Scientist: The target is an orphan protein from bacteria, possibly just one domain of it. The binder is a nanobody, and both chains are numbered sequentially, without an antibody numbering scheme.

Target: MVSKPNQIQTTSQYGLGDPDARFCVYVANRPPMLEYQALAQIQPLCRGEIALINQACGNGWRKVFNVYAKLLFALPQTPLFTFHQHAASWQDYRDSRLLQNGSDTALLFSAPQLEPVTDRIHIIAGRTFAKALLEQGLAAQLQWLTAEFAIDKRQRLLVCPYFDYRQLNNEKIDYLVSLIRQLETF

Starting nanobody: QVQLAETGGGLVQPGGARTLSCAASESSVAYYDLGWYRQAPGKPRELVAEIGLIGITKYGDSLKGRFTISRDNAANTVNLQMNNLAPEDTALYYCNAKRPRTTGIDDYWGQGTQVTVSS

Computed backbone of the complex, before any changes:
Amino acid sequence: MVSKPNQIQTTSQYGLGDPDARFCVYVANRPPMLEYQALAQIQPLCRGEIALINQACGNGWRKVFNVYAKLLFALPQTPLFTFHQHAASWQDYRDSRLLQNGSDTALLFSAPQLEPVTDRIHIIAGRTFAKALLEQGLAAQLQWLTAEFAIDKRQRLLVCPYFDYRQLNNEKIDYLVSLIRQLETF
Amino acid sequence: QVQLAETGGGLVQPGGARTLSCAASESSVAYYDLGWYRQAPGKPRELVAEIGLIGITKYGDSLKGRFTISRDNAANTVNLQMNNLAPEDTALYYCNAKRPRTTGIDDYWGQGTQVTVSS
């Protein structure tokens, strides 16, 4: 008799960005484009590719990339992260660096892989998505700091609102930056 | 704007214990680094304890592990447990909330609560 294995968190990672990224954002859905439907790896974007995704997929994806760039550009320069070092504005950063090879950034469509690597930061974008991941066996112990933000310090894992300007506005980006900074020093 | 109100002060005997509580209103403490400071007459205000957004604590050097800060975001409070109190702990104790930001300073202070250690 063959027993059915329990499905728990897998090791496969796929999404967009730097394959060696230490700054990892997780979203539930991928862009509805053939190029991304069968991804089995982390695929770096090329310059101009974000603009093509925006054109093909519309406002929702444009907001994701804009909010991501705003977040990274708002982070102060630290020993771990220098995201704004090569750009004069968050728009420049979005277009010239975000999710490209060597950017240290990723947007992942697979579940977080919580490993002993201590310099990586994991951000789950969306409370509903985070709860679904927990129900599916994500090995995290979330402490809810507010209704929309949570942390597991040991796993270097944060939960925040989805990357939509209305849900993660500038004030909440500032709060998230503060959480990331304090997590870096933990 | 957060408003802070300290309670729990009063007269205590040497060696005694006391818990100070600070209740916040008008805003959630979740968004703030929180702290306790104290000021004895004729002396500058000094750090007693701070607790960050994610629970990292820092204590003033002179406290020798006798004090413990905690935060309760659900109850909207920050507390200071003080043990083995001595006359040098006599001071006006202030609750503080600071908004951690990349620029600027955004500090809020309570009115203070007096702790007096005497026999």

Where is the site?

Colleague: It runs along a helix from Glu171 to Leu183, taking in Ile151 and Lys153 beside it and nearby loop residues such as Leu145 and Phe186. Every structure and binding verdict here is computed, not measured.

Scientist: The nanobody's Ile54, in CDR2, rests against target Ile151, Lys153, Gln182 and Leu183, and its backbone hydrogen-bonds to Lys153. How does I54W affect binding?

Colleague: Unfavourably: predicted binding suffers greatly, and no reliable bound arrangement emerges. The spot probably fits isoleucine's shape closely, which tryptophan cannot match. The starting design remains the parent sequence, the best so far, on which the next trial builds.

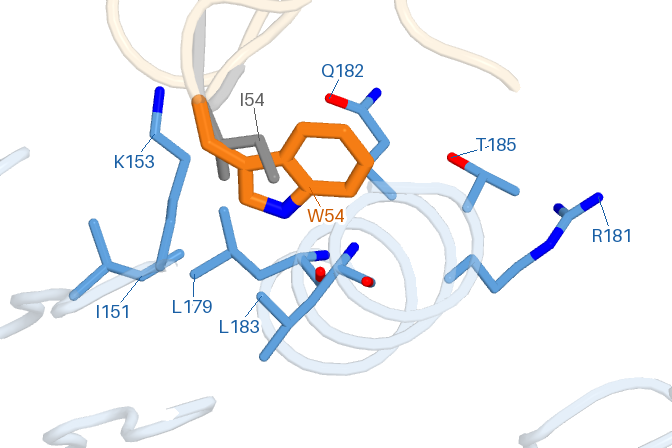
I54W overlaid on the earlier pose near Ile151, Lys153 and Leu183, with the old side chain gray, the new one orange and target residues blue. The close-ups each come from a single predicted structure, whose polar contacts are dashed; only those that persist from model to model count as bonds in the text.

Scientist: Gly55, next along CDR2, only grazes target Lys153. Is G55E a good idea or a bad one?

Colleague: Good: predicted affinity rises. Glu55 hydrogen-bonds to target Gln143, and the Ile54 backbone gains a bond to target Gln182. The carboxylate seems to reach a polar partner that glycine cannot. G55E enters the parent sequence.

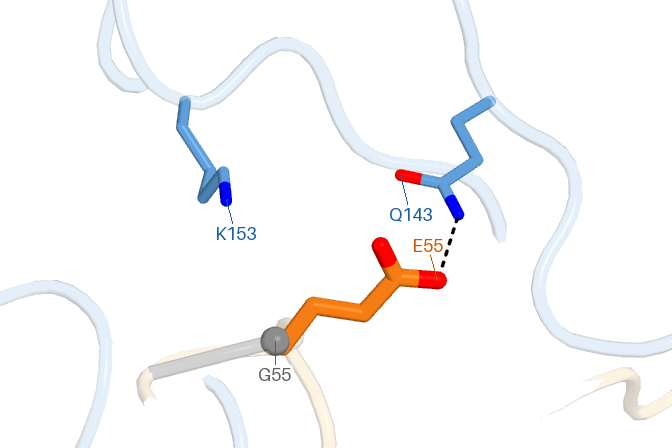
G55E with target Gln143 and Lys153.

Scientist: Thr102 in CDR3 has no lasting contact with the target. Any binding penalty from T102S?

Colleague: None predicted, and no bonus either. Serine just brushes target Asp174, so the missing methyl group apparently matters little. Thr102 stays.

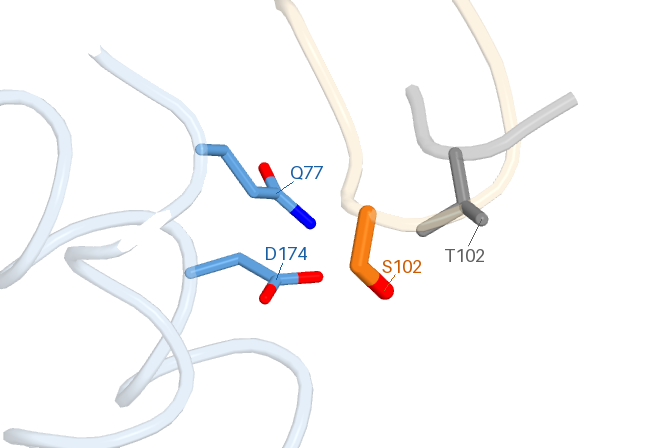
T102S with target Gln77 and Asp174.

Scientist: Tyr31 in CDR1 lies against target Thr146 and Tyr175, and Ile56 in CDR2 against Phe186. Does Y31F+I56L make the binder less sticky?

Colleague: Yes, far less in the prediction. Phe31 keeps Tyr175 but loses Thr146, Leu56 still meets Phe186, and the nanobody's Arg99 loses its salt bridge to target Glu171. The missing hydroxyl or the altered branching might shift the fit, but this trial cannot separate them. Neither is kept.

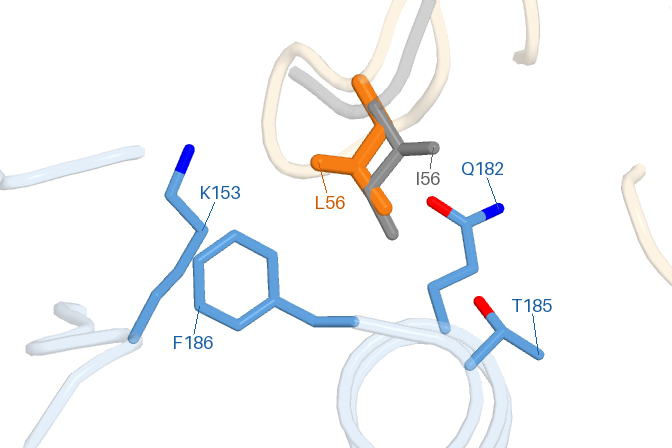
I56L with target Lys153, Gln182 and Phe186.

Scientist: How would you characterise Y31V alone, replacing that ring against Thr146 and Tyr175?

Colleague: Unfavourable: modelled binding falls sharply, with no dependable docking. Valine is hydrophobic but probably too short to supply tyrosine's broad contact surface. The parent sequence stands.

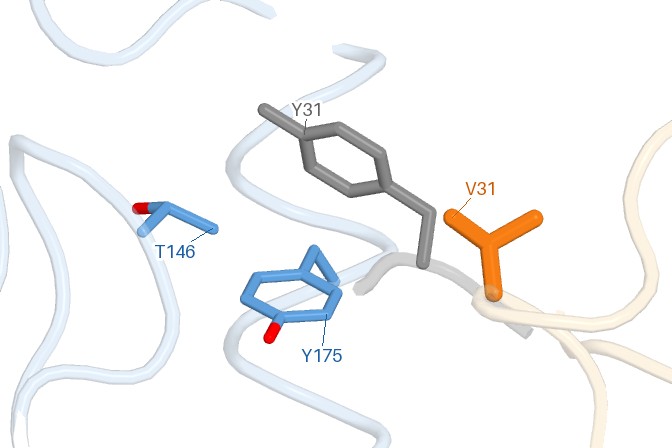
Y31V with target Thr146 and Tyr175.

Scientist: Back at Ile54, among target Ile151, Lys153, Gln182 and Leu183, is I54K a good idea?

Colleague: A bad one; predicted affinity drops steeply, and the nanobody finds no settled position. Lysine lacks isoleucine's branched shape and would bring a positive charge near greasy side chains and Lys153, which likely adds to the cost.

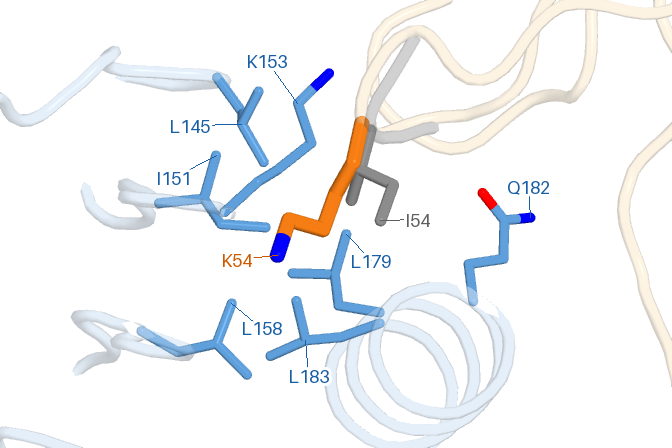
I54K overlaid on the earlier pose near target Ile151, Lys153 and Leu183.

Scientist: Leu53 in CDR2 nestles against target Tyr175, Ser178, Leu179 and Gln182, with a backbone hydrogen bond to Gln182. Any penalty from L53R?

Colleague: Yes, a heavy predicted penalty, and no credible complex. Arginine is long and charged, presumably a poor match for a snug, partly hydrophobic seat on the helix. Leu53 stays.

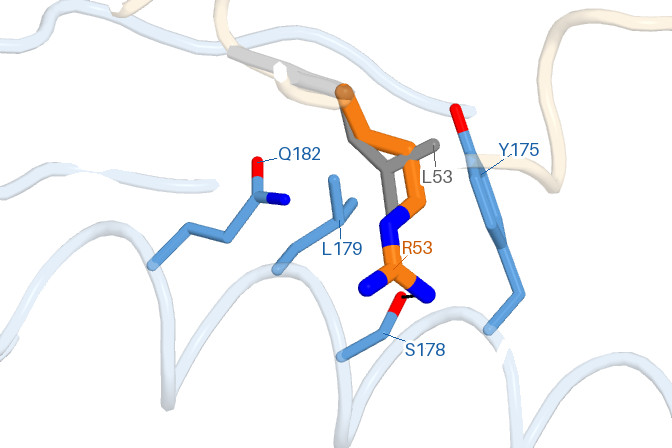
L53R with target Tyr175, Ser178, Leu179 and Gln182.

Scientist: With L53F in that same seat, does the binder become less sticky?

Colleague: Yes, it is predicted to be much less sticky, again without a trustworthy placement. Phenylalanine is hydrophobic too, so size and shape seem to matter here as well. The substitution is dropped.

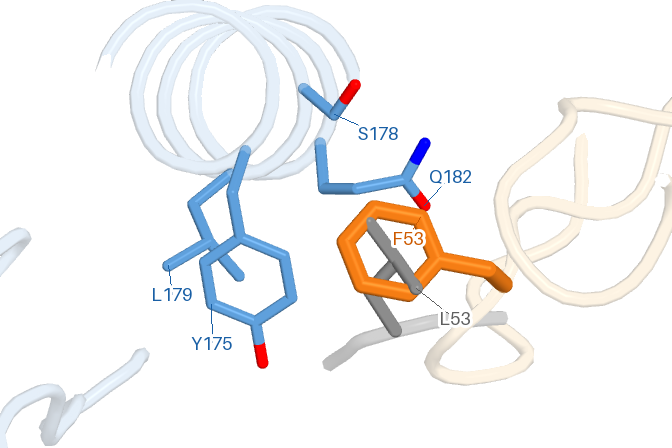
L53F with target Tyr175, Ser178, Leu179 and Gln182.

Scientist: What is the effect of I54L, swapping the isoleucine beside target Ile151 and Leu183 for its isomer?

Colleague: Strongly unfavourable for computed binding, with no clear bound position. Size and hydrophobicity are essentially unchanged, so isoleucine's branch close to the backbone may be what fits the target or steadies the loop. Ile54 stays.

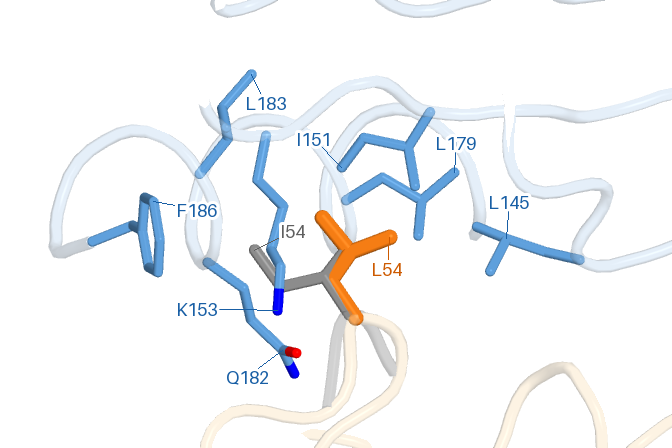
I54L overlaid on the earlier pose near target Ile151, Lys153 and Leu183.

Scientist: Returning to Tyr31, against target Thr146 and Tyr175: Y31Q, good idea or bad?

Colleague: Bad; expected binding plunges, and the docking is uncertain. Glutamine can hydrogen-bond, but its flexible chain probably cannot replace an aromatic ring against Tyr175. It is not carried forward.

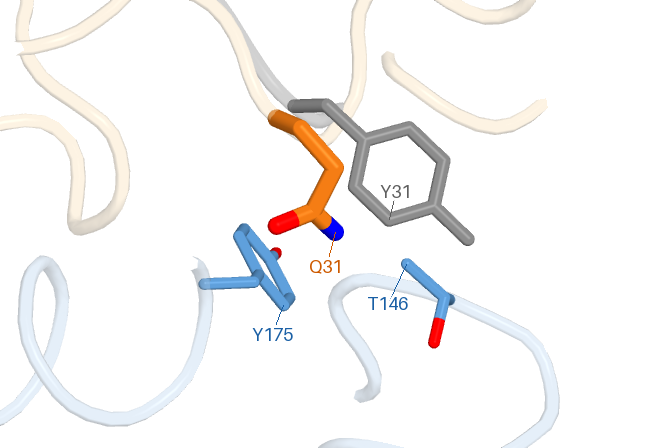
Y31Q overlaid on the earlier pose near target Thr146 and Tyr175.

Scientist: Y31G removes that side chain altogether. Any penalty?

Colleague: Yes, a large one in the model, with no convincing complex. Glycine offers nothing to lay against Thr146 or Tyr175 and may loosen CDR1. Tyr31 remains.

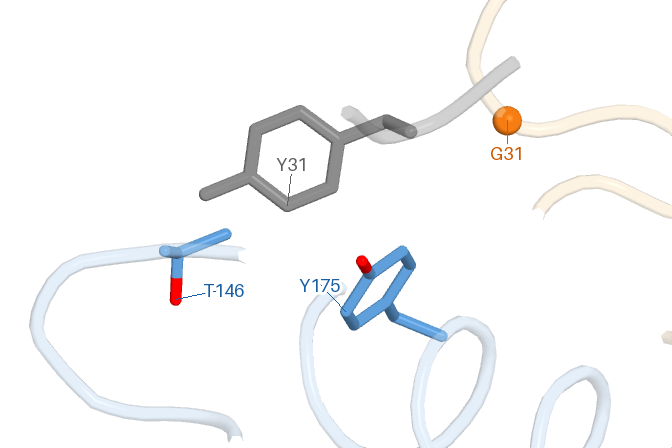
Y31G with target Thr146 and Tyr175.

Scientist: In the parent sequence, Gly52 in CDR2 skims target Gln182, and Pro100 in CDR3 has no consistent contact. Is G52S+P100M less sticky?

Colleague: No, it is predicted to be stickier. Ser52 hydrogen-bonds to Gln182 and Met100 lightly touches target Ser178 and Arg181, although Ile54 loses its packing with Leu183. The added bond could help, as could freeing CDR3 from proline's constraint, but neither substitution can be credited alone. Both join the parent sequence.

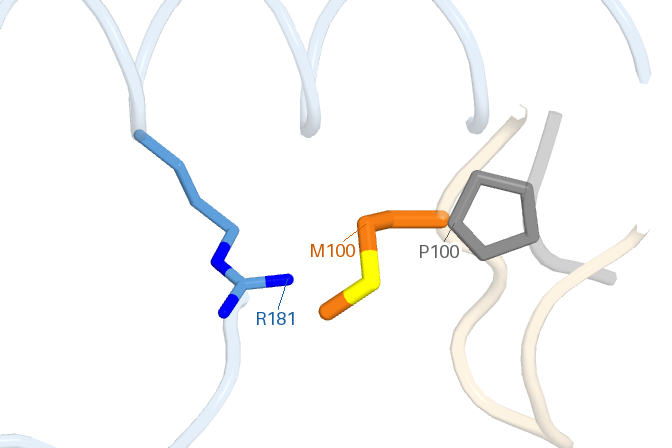
P100M with target Arg181.

Scientist: Arg99 in CDR3 forms a salt bridge with target Glu171. What does R99G do to binding?

Colleague: Predicted binding suffers badly. Gly99 makes no lasting contact. The nanobody's Arg101 also loses its salt bridge to Glu171, and its Ala30 loses a backbone hydrogen bond to target Tyr175. Arg99 appears to anchor this end of the interface, so it stays.

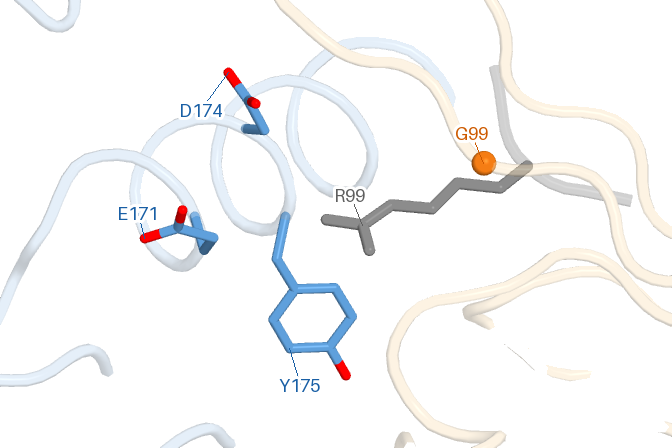
R99G with target Glu171, Asp174 and Tyr175.

Scientist: Arg101, also in CDR3, pairs with that same Glu171. Is R101L a good idea?

Colleague: It is; modelled affinity rises. Leu101 settles against target Asp174, and Tyr31 gains packing with Glu171. Perhaps Arg99 already satisfies that charge, and a shorter, neutral neighbour allows a closer fit. R101L goes into the parent sequence.

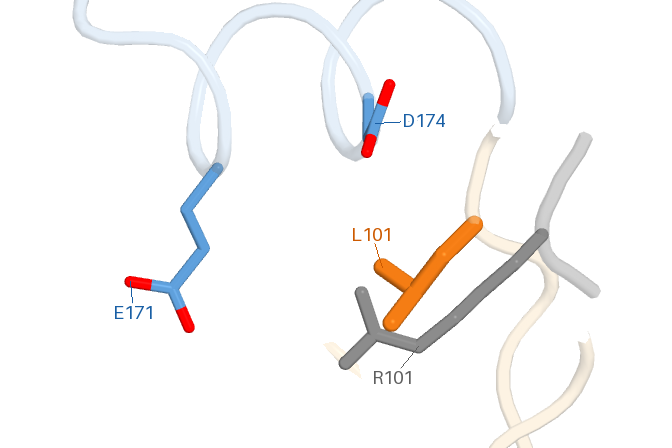
R101L with target Glu171 and Asp174.

Scientist: Arg99 still holds its salt bridge to Glu171. Any penalty from R99F?

Colleague: Yes, a severe predicted penalty. Phe99 hardly reaches target Asp174, while Tyr31 comes away from Glu171 and Leu101 from Asp174. With both glycine and phenylalanine faring poorly, the position probably needs arginine's charge and reach. Arg99 is retained.

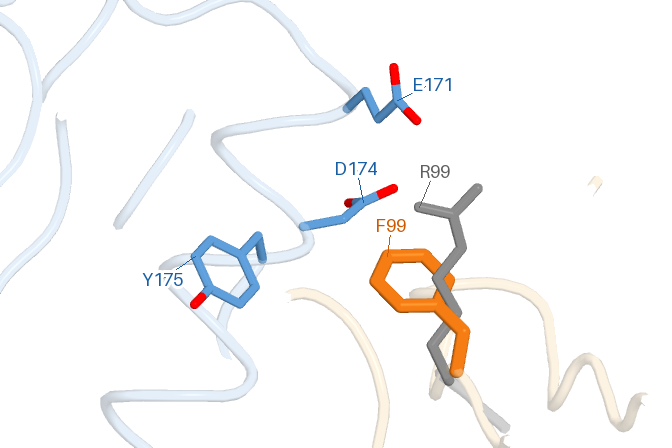
R99F with target Glu171, Asp174 and Tyr175.

Scientist: Tyr31 now rests on target Glu171 and Tyr175. Does Y31K make the binder less sticky?

Colleague: Yes, far less by the prediction, and no reliable pose appears. Lysine could in principle pair with Glu171, but that apparently cannot make up for losing tyrosine's ring. The parent sequence is unchanged.

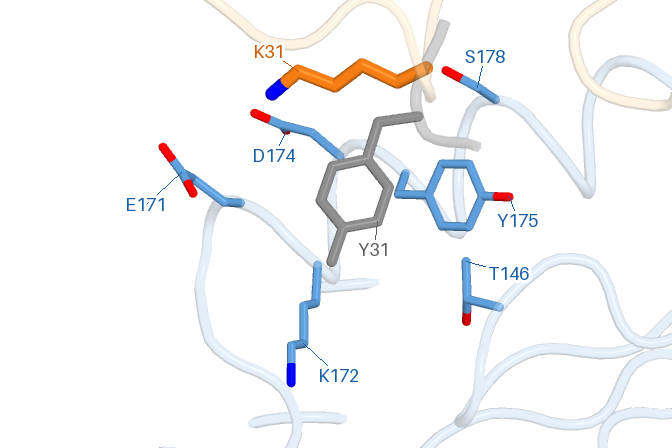
Y31K with target Glu171, Asp174 and Tyr175.

Scientist: Which design comes out best overall?

Colleague: The one carrying G52S+G55E+P100M+R101L. It is predicted to bind far better than the starting nanobody, with a confidently modelled interface.

Its sequence: QVQLAETGGGLVQPGGARTLSCAASESSVAYYDLGWYRQAPGKPRELVAEISLIEITKYGDSLKGRFTISRDNAANTVNLQMNNLAPEDTALYYCNAKRMLTTGIDDYWGQGTQVTVSS

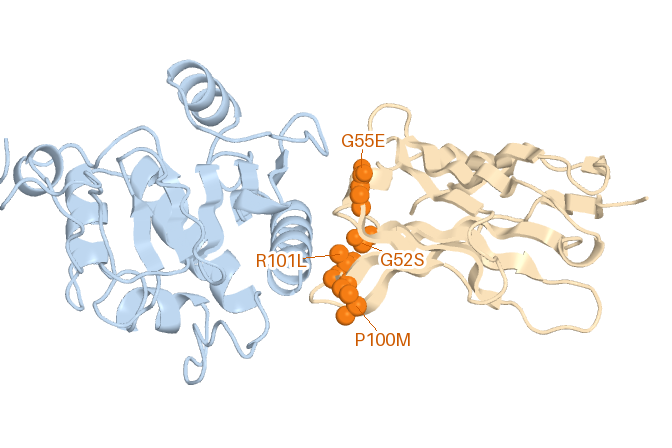
The whole final complex, with the target pale blue, the binder pale orange and side chains that differ from the start as orange spheres.

Scientist: So what does this target want from a binder?

Colleague: The predictions favour a closely fitted hydrophobic core in CDR2: leucine at 53 against target Tyr175 and Leu179, and isoleucine at 54 against Ile151 and Lys153, both with backbone hydrogen bonds to Gln182. They also favour tyrosine at 31 on target Tyr175 and arginine at 99 paired with Glu171.

Around those anchors, they favour glutamate at 55 reaching target Gln143 and leucine at 101 against Asp174. Serine at 52, bonded to Gln182, and methionine at 100 are supported only as a pair. Position 102 takes threonine or serine about equally.

They argue against bulkier or positively charged residues at 53 and 54, even leucine at 54, and against giving up the ring at 31 or the charge at 99. The combination Y31F+I56L is also one to avoid, conservative as it looks.